User: What surface does this 63-residue minibinder cover on its target, a Knr4/Smi1-like domain-containing protein from Planctomycetota?

Target: MSSLMRNLDEIGIRQRPSVGSRAAPTDLEIADFERAFSLLLPADYVSFLLYCNGGHPRLEFCPSGASDSNWGVCAGTLYFLNSSEKDQTENLRYESELHKALLGDGLVPIPDDGCGNLIVLDCGESPPSVKTLIDDTASNGLTQVAPTSADLVDMLTEPGL

Starting binder: GPTREQKEKAAELALAIYRGESDDVRRLKKLVKDNYKSQKVRRRIFRLLDYGTEEELVEAIMA

A model of the two together, with the target as the first chain:
Amino acid sequence: MSSLMRNLDEIGIRQRPSVGSRAAPTDLEIADFERAFSLLLPADYVSFLLYCNGGHPRLEFCPSGASDSNWGVCAGTLYFLNSSEKDQTENLRYESELHKALLGDGLVPIPDDGCGNLIVLDCGESPPSVKTLIDDTASNGLTQVAPTSADLVDMLTEPGL
Amino acid sequence: GPTREQKEKAAELALAIYRGESDDVRRLKKLVKDNYKSQKVRRRIFRLLDYGTEEELVEAIMA
Repeated sequence: MSSLMRNLDEIGIRQRPSVGSRAAPTDLEIADFERAFSLLLPADYVSFLLYCNGGHPRLEFCPSGASDSNWGVCAGTLYFLNSSEKDQTENLRYESELHKALLGDGLVPIPDDGCGNLIVLDCGESPPSVKTLIDDTASNGLTQVAPTSADLVDMLTEPGL
Repeated sequence: GPTREQKEKAAELALAIYRGESDDVRRLKKLVKDNYKSQKVRRRIFRLLDYGTEEELVEAIMA
């Protein structure tokens, strides 16, 4: 519990000026998502959504799992979840449906970098792990970067220059 | 790099999104991905869309 919530203000989640903050998703909105995609979201990710439903972290950079590469993926836009904007870009449900053919079953995109690269939850694993997908590769481009979404949050760093 | 017309098109859409006049972020993501080849430049554009000023955003797109 404390590690999930303890450092969240430090990642510096911001909202676009015209959008503002969204209310936390309801239990029903979460359950509806889980039902639609036949999966269970891990408790640490749900806690993050309850902390902040979407946004743009200042600490955005996620290093790749390939340790000698200085490349990674940016958590540029954390997806939000609600029913009122279900057809809007950056809604978790919309983005999960959009990327379903690319990702297959059980993989949930949770942010993107605006450039086609994704950070995904692999809900086919127990516990769900976090992987990255770089746009230039097929489905075999998934690289694990964190054992859990809470560990991902601990890994976020300043953007590279 | 992007042509002047591509830059102007991206700037027009980015400003509309910034101002809340458009919600077509997906189209902007595609324009930027297709026409700006440097990942550093692409990320700067989206950081400025997300929490920069209009002037900074336009300058980054048109540079």

Expert: It covers mostly loops, including a basic patch around target Arg14, Arg16 and His56, and a stretch from Asp112 to Cys115 that begins with acidic residues. Binder helix 3 spans both, helix 2 pairs its Lys29 with target Glu90 and Asp112, and the end of helix 1 meets target Pro17 and Ser18. All structures and outcomes here are computed predictions, with nothing measured.

User: What happens with binder Lys33 to Arg plus Asp50 to Glu?

Expert: Predicted affinity falls sharply. Asp50 starts with a salt bridge to target Arg16 and a hydrogen bond to target His56, while Lys33 is peripheral. The variant has no reliable modelled placement, and neither replacement can be blamed alone.

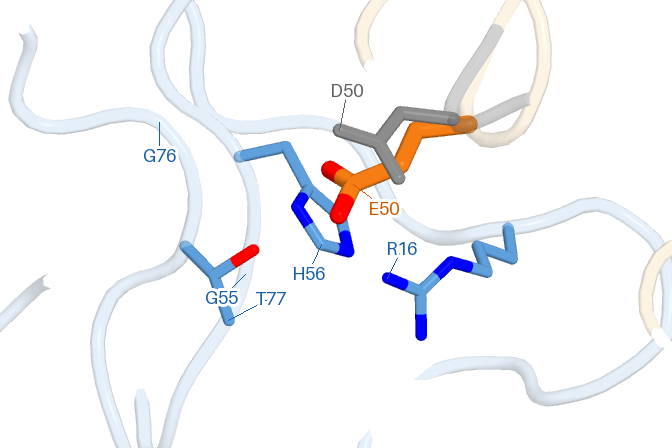
Asp50 to Glu is overlaid on the earlier pose, with the old side chain gray, the new one orange, and target residues including Arg16 and His56 blue. Only one of the repeated predictions is pictured each time, with dashes for its possible hydrogen bonds; the text follows the consensus of the predictions, so the two can differ.

User: And Lys40 to Arg with Asp50 to Phe?

Expert: This variant is predicted to bind better and becomes the current lead. Arg40 stays against target Leu161 and adds a hydrogen bond to its backbone. Phe50 gives up aspartate's polar bonds to lie against target Gln15, Arg16, Gly55 and His56, so broader packing may repay the lost salt bridge.

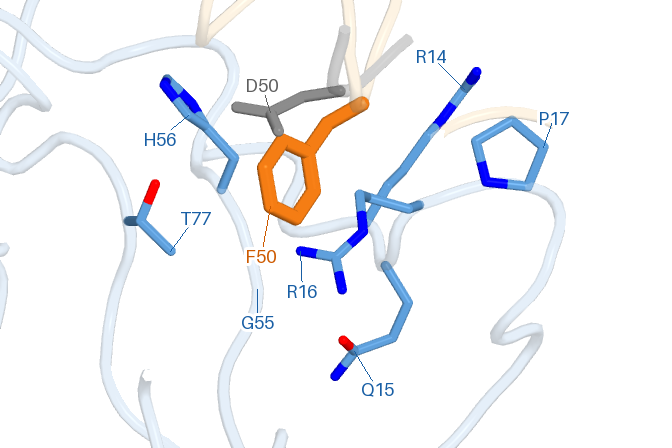
Asp50 to Phe is shown among target Gln15, Arg16, Gly55 and His56.

User: What about returning Arg40 to Lys?

Expert: Predicted affinity holds steady, and the lead keeps Arg40. Lysine makes the same contacts with target Leu161, which points to Phe50 as the source of the preceding gain.

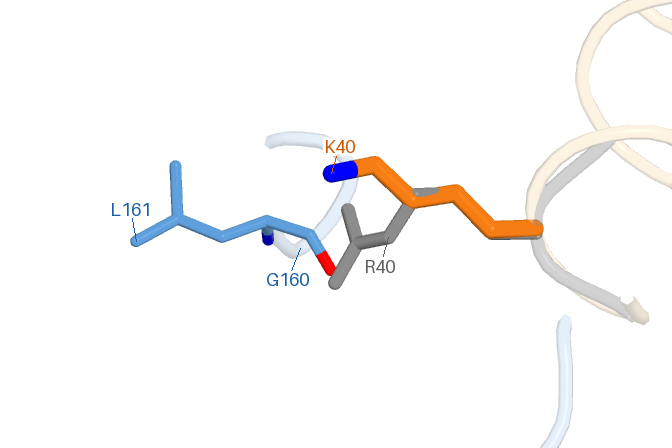
Arg40 to Lys appears beside target Gly160 and Leu161.

User: Lys33 to Met together with Arg43 to Ile?

Expert: The calculation strongly disfavors the pair and yields no dependable complex. In the lead, Lys33 and Arg43 form salt bridges with target Asp135 and Asp113, respectively. Hydrophobic side chains cannot do this, though the two losses are not separated.

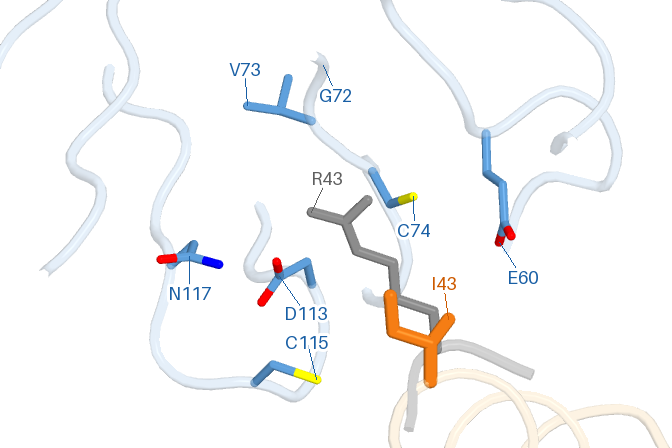
Arg43 to Ile is drawn near target Glu60, Cys74 and Asp113.

User: Arg47 to Leu alone?

Expert: It is a far poorer predicted binder, with no trustworthy pose. Arg47 in helix 3 rests against target His56 and Pro159, near Glu60, so leucine probably lacks the necessary reach or charge.

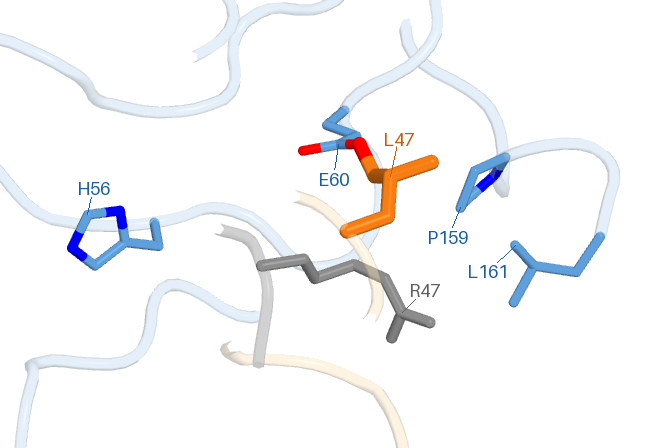
Arg47 to Leu is shown with target His56, Glu60 and Pro159.

User: How about Tyr18 to Pro and Phe50 to Arg?

Expert: Predicted affinity drops steeply, and the placement becomes uncertain. Proline could distort helix 1 where Tyr18 meets target Pro17 and Ser18, while arginine puts positive charge where Phe50 touches target Arg16. Either could be responsible.

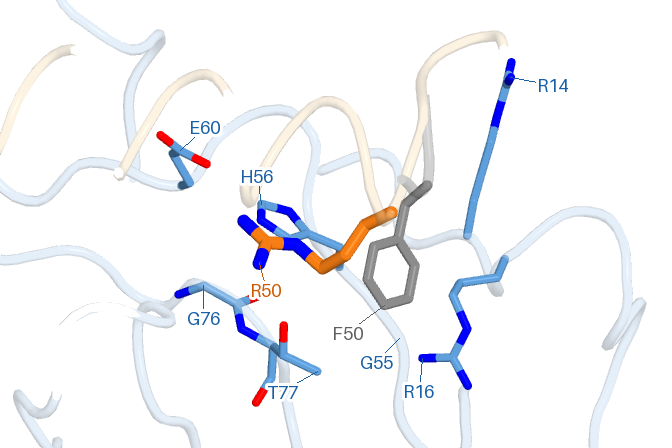
Phe50 to Arg is overlaid on the earlier pose near target Arg14, Arg16 and His56.

User: Tyr18 to Phe with Phe50 to Asp?

Expert: This is predicted to bind worse. Phe18 preserves tyrosine's contacts, and Asp50 recovers its bonds to target Arg16 and His56, but binder Gly20 loses its hydrogen bond to target Ser18. Given the earlier comparison, aspartate is the likelier cause, perhaps because its charge is costly to remove from water.

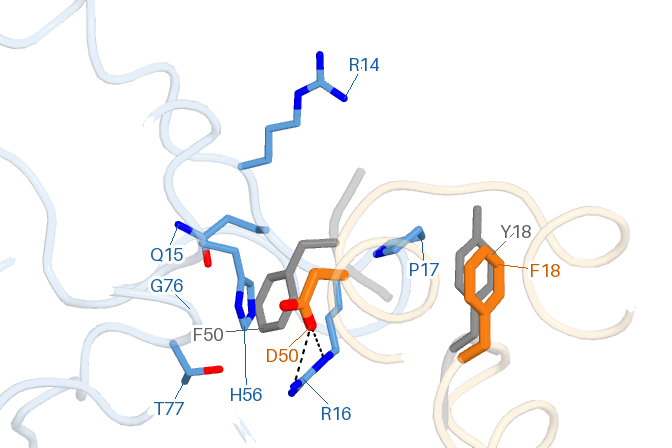
Phe50 to Asp and Tyr18 to Phe appear with target Arg16, Pro17 and His56.

User: What does Leu49 to Phe do?

Expert: It is predicted to impair binding. The ring packs against target Arg16, which leucine only grazes, but binder Ile17 loses contact with that arginine and Gly20 loses its bond to target Ser18. The bulk may displace these neighbors.

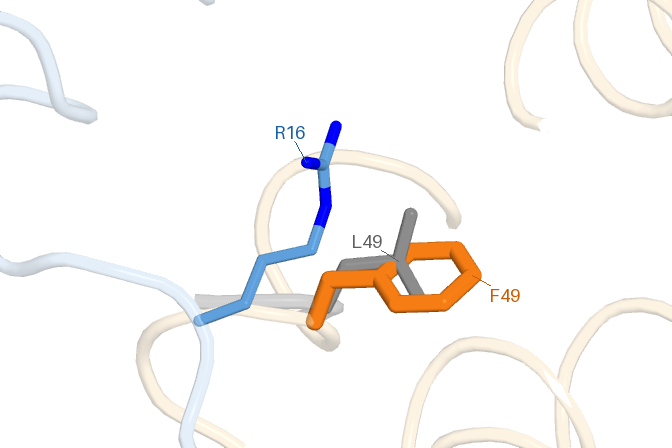
Leu49 to Phe is shown beside target Arg16.

User: Arg42 to Leu?

Expert: The prediction is essentially unchanged, so Arg42 stays. Both side chains touch target Cys115, suggesting that charge matters little here.

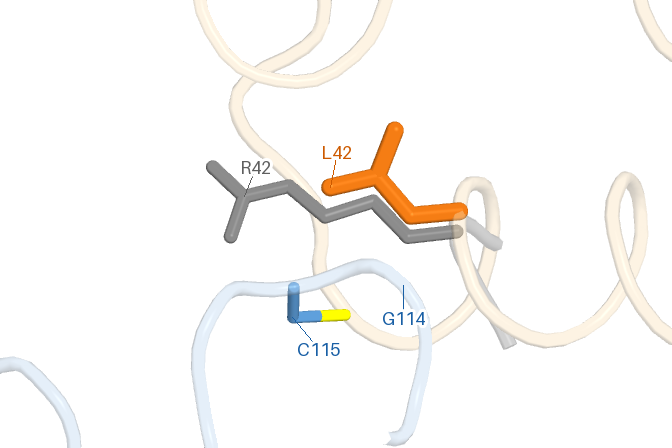
Arg42 to Leu is drawn with target Gly114 and Cys115.

User: And Ile17 to Glu?

Expert: Predicted affinity falls a long way. Packing against target Arg16 becomes a salt bridge, the backbone bond to target Ser18 disappears, and binder Arg47 leaves target His56. Pairing charges apparently does not make up for the disturbed fit.

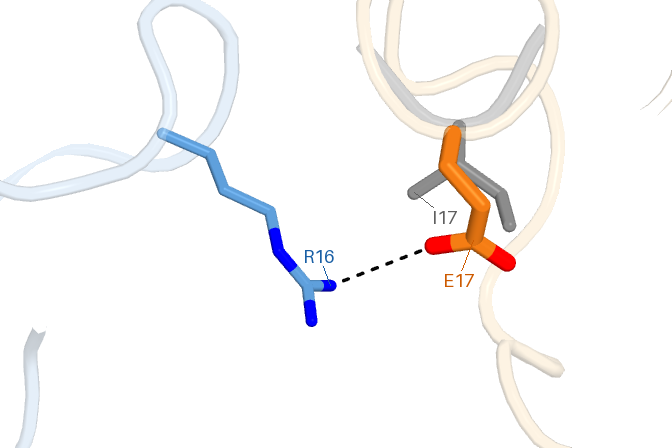
Ile17 to Glu appears next to target Arg16.

User: Leu49 to Phe combined with Phe50 to Tyr?

Expert: The variant is a poorer predicted binder. Phe49 contacts target Arg16 and Tyr50 adds hydrogen bonds to target Arg14 and Arg16, but binder Tyr18 and Gly20 lose theirs to target Ser18. Phe49 alone is already disfavored in this lead, so tyrosine's share is unclear.

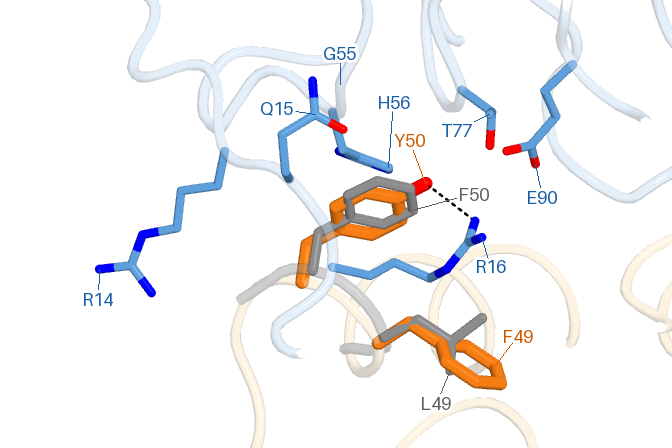
Phe50 to Tyr and Leu49 to Phe are shown near target Arg14, Arg16 and His56.

User: What about Gln39 to Pro?

Expert: The calculation disfavors it. Proline, early in helix 3, keeps glutamine's contact with target Trp71 but loses the packing with Cys115 and the hydrogen bond to Asn117, plausibly because it is short and has no donor.

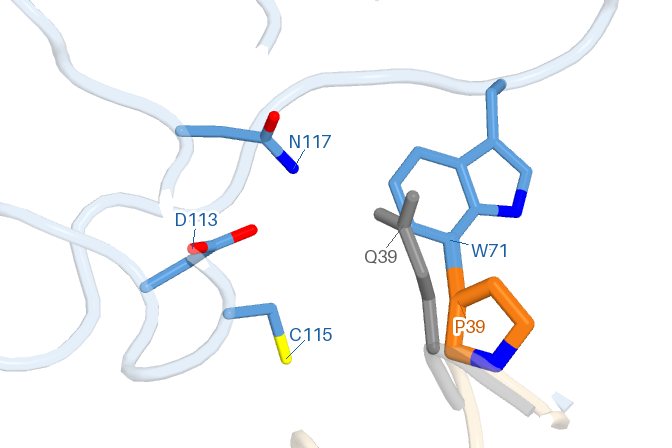
Gln39 to Pro is drawn among target Trp71, Cys115 and Asn117.

User: Phe50 to Asn with Tyr51 to His?

Expert: Predicted affinity rises, making this the current lead. Asn50 exchanges broad ring packing for hydrogen bonds to target Arg16 and His56, without adding charge. His51 bonds to the target backbone at His56 and Pro57, where tyrosine reaches Gly12 instead, and binder Arg47 gains a salt bridge to target Glu158. The credit belongs to the pair.

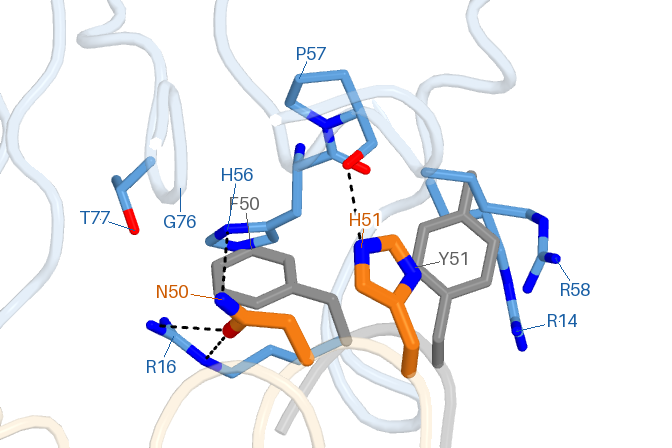
Tyr51 to His and Phe50 to Asn appear with target Arg16, His56 and Pro57.

User: Gly20 to Gln plus Arg42 to His?

Expert: Together they are predicted to impair binding severely. Gln20 touches target Ser18 but lacks glycine's backbone bond to it, while His42 sits more closely against target Cys115. The binder loop may need glycine's flexibility, although that replacement is not isolated.

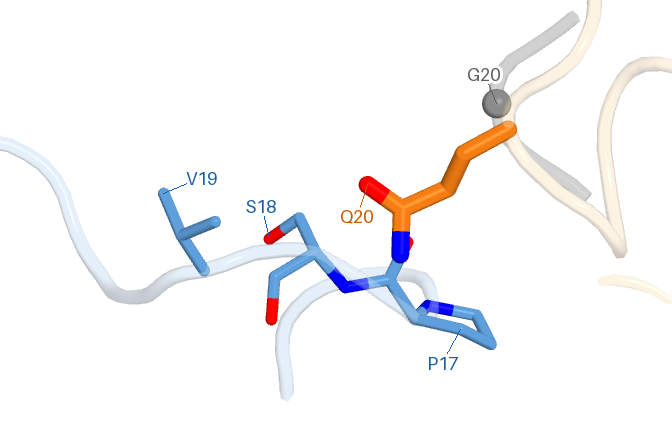
Gly20 to Gln is shown beside target Pro17, Ser18 and Val19.

User: Phe46 to Met and His51 to Leu?

Expert: Predicted binding stays level, and neither is kept. Met46 covers target Gly114 as the ring does. Leu51 still touches target Arg14 and His56 without histidine's hydrogen bonds; a regained salt bridge from binder Arg43 to target Asp113 may compensate.

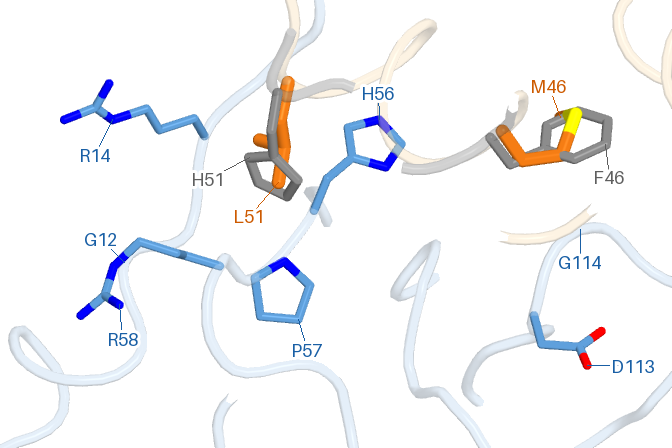
His51 to Leu and Phe46 to Met are drawn with target Arg14, His56 and Gly114.

User: How does Phe46 to Gln fare?

Expert: It is predicted to bind worse. Both residues lie against target Gly114, so the contacts do not explain it, but a polar amide may suit this spot less than a hydrophobic group.

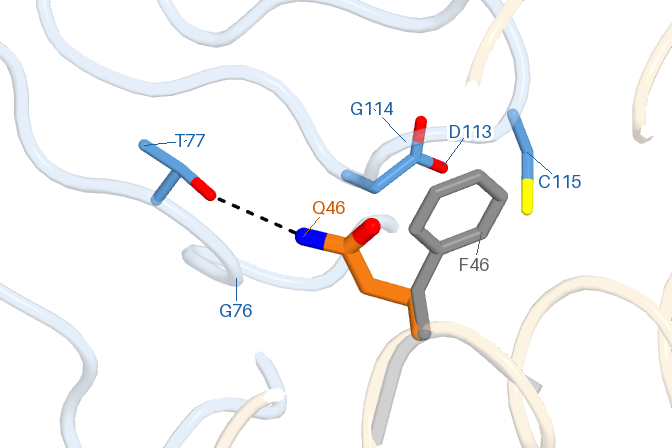
Phe46 to Gln appears near target Asp113, Gly114 and Cys115.

User: Arg19 to Ile?

Expert: The calculation shows no real preference, and Arg19 remains. Despite some added contacts elsewhere, either residue at this end of helix 1 only brushes target Ser18.

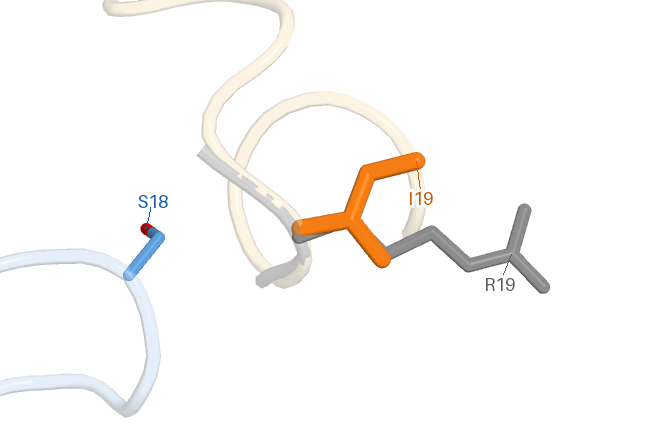
Arg19 to Ile is shown beside target Ser18.

User: And Leu49 to Phe in the current lead?

Expert: Here it is predicted to improve binding, and it is carried forward. Like leucine, Phe49 rests on target Arg16, while binder Asn50 gains a hydrogen bond to the backbone of target Gly76 and binder Val25 regains target Thr89. The same replacement is disfavored beside Phe50 and Tyr51, so smaller neighbors may leave room for the ring.

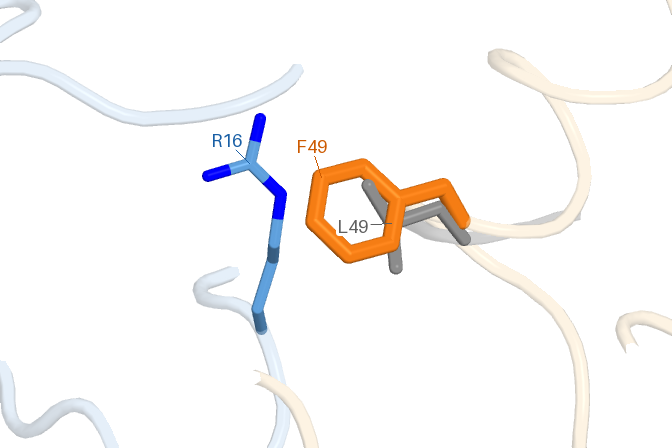
Leu49 to Phe is drawn against target Arg16.

User: Phe46 to Met by itself?

Expert: Predicted affinity is about the same, so Phe46 stays. Methionine keeps the contact with target Gly114, consistent with a need for hydrophobicity more than for a ring.

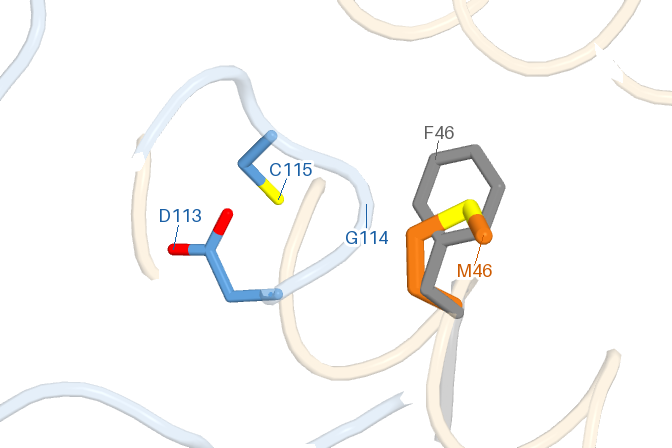
Phe46 to Met appears with target Asp113, Gly114 and Cys115.

User: Which design is best overall, and what does this target want?

Expert: The best carries Lys40 to Arg, Leu49 to Phe, Asp50 to Asn and Tyr51 to His. It is predicted to bind far better than the start, with a confidently modelled interface.

Final binder: GPTREQKEKAAELALAIYRGESDDVRRLKKLVKDNYKSQRVRRRIFRLFNHGTEEELVEAIMA

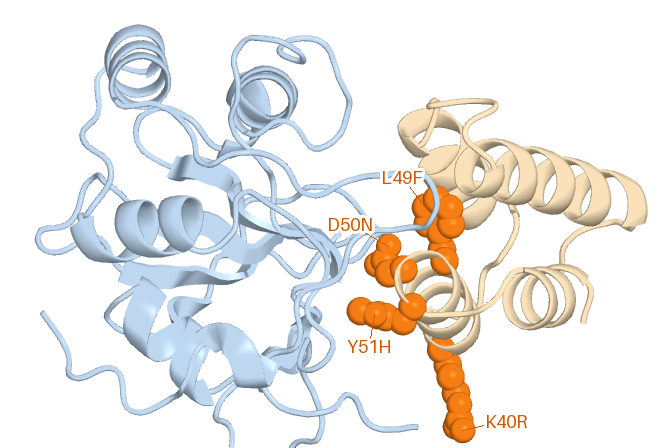
The final complex shows the target in pale blue and the binder in pale orange, with side chains that differ from the start as orange spheres.

The predictions favor uncharged packing and hydrogen bonding at the target's basic patch, supplied by binder Phe49, Asn50 and His51 in combination. Toward the acidic residues they favor long, positive side chains: Arg47 pairs with target Glu60 and Glu158, and Lys29, never varied, with target Glu90 and Asp112. They also favor a hydrophobic residue at binder position 46, keeping Gln39 and probably Arg43, and preserving the backbone bonds from Ile17, Tyr18 and Gly20 to target Ser18. Binder positions 19, 40 and 42 tolerate the single replacements tried.

The calculation disfavors glutamate at binder position 17, proline at 39, glutamine at 46 and leucine at 47. It also appears to disfavor charge at 50, even when a salt bridge forms, and a ring at 49 when 50 and 51 both hold large aromatic residues.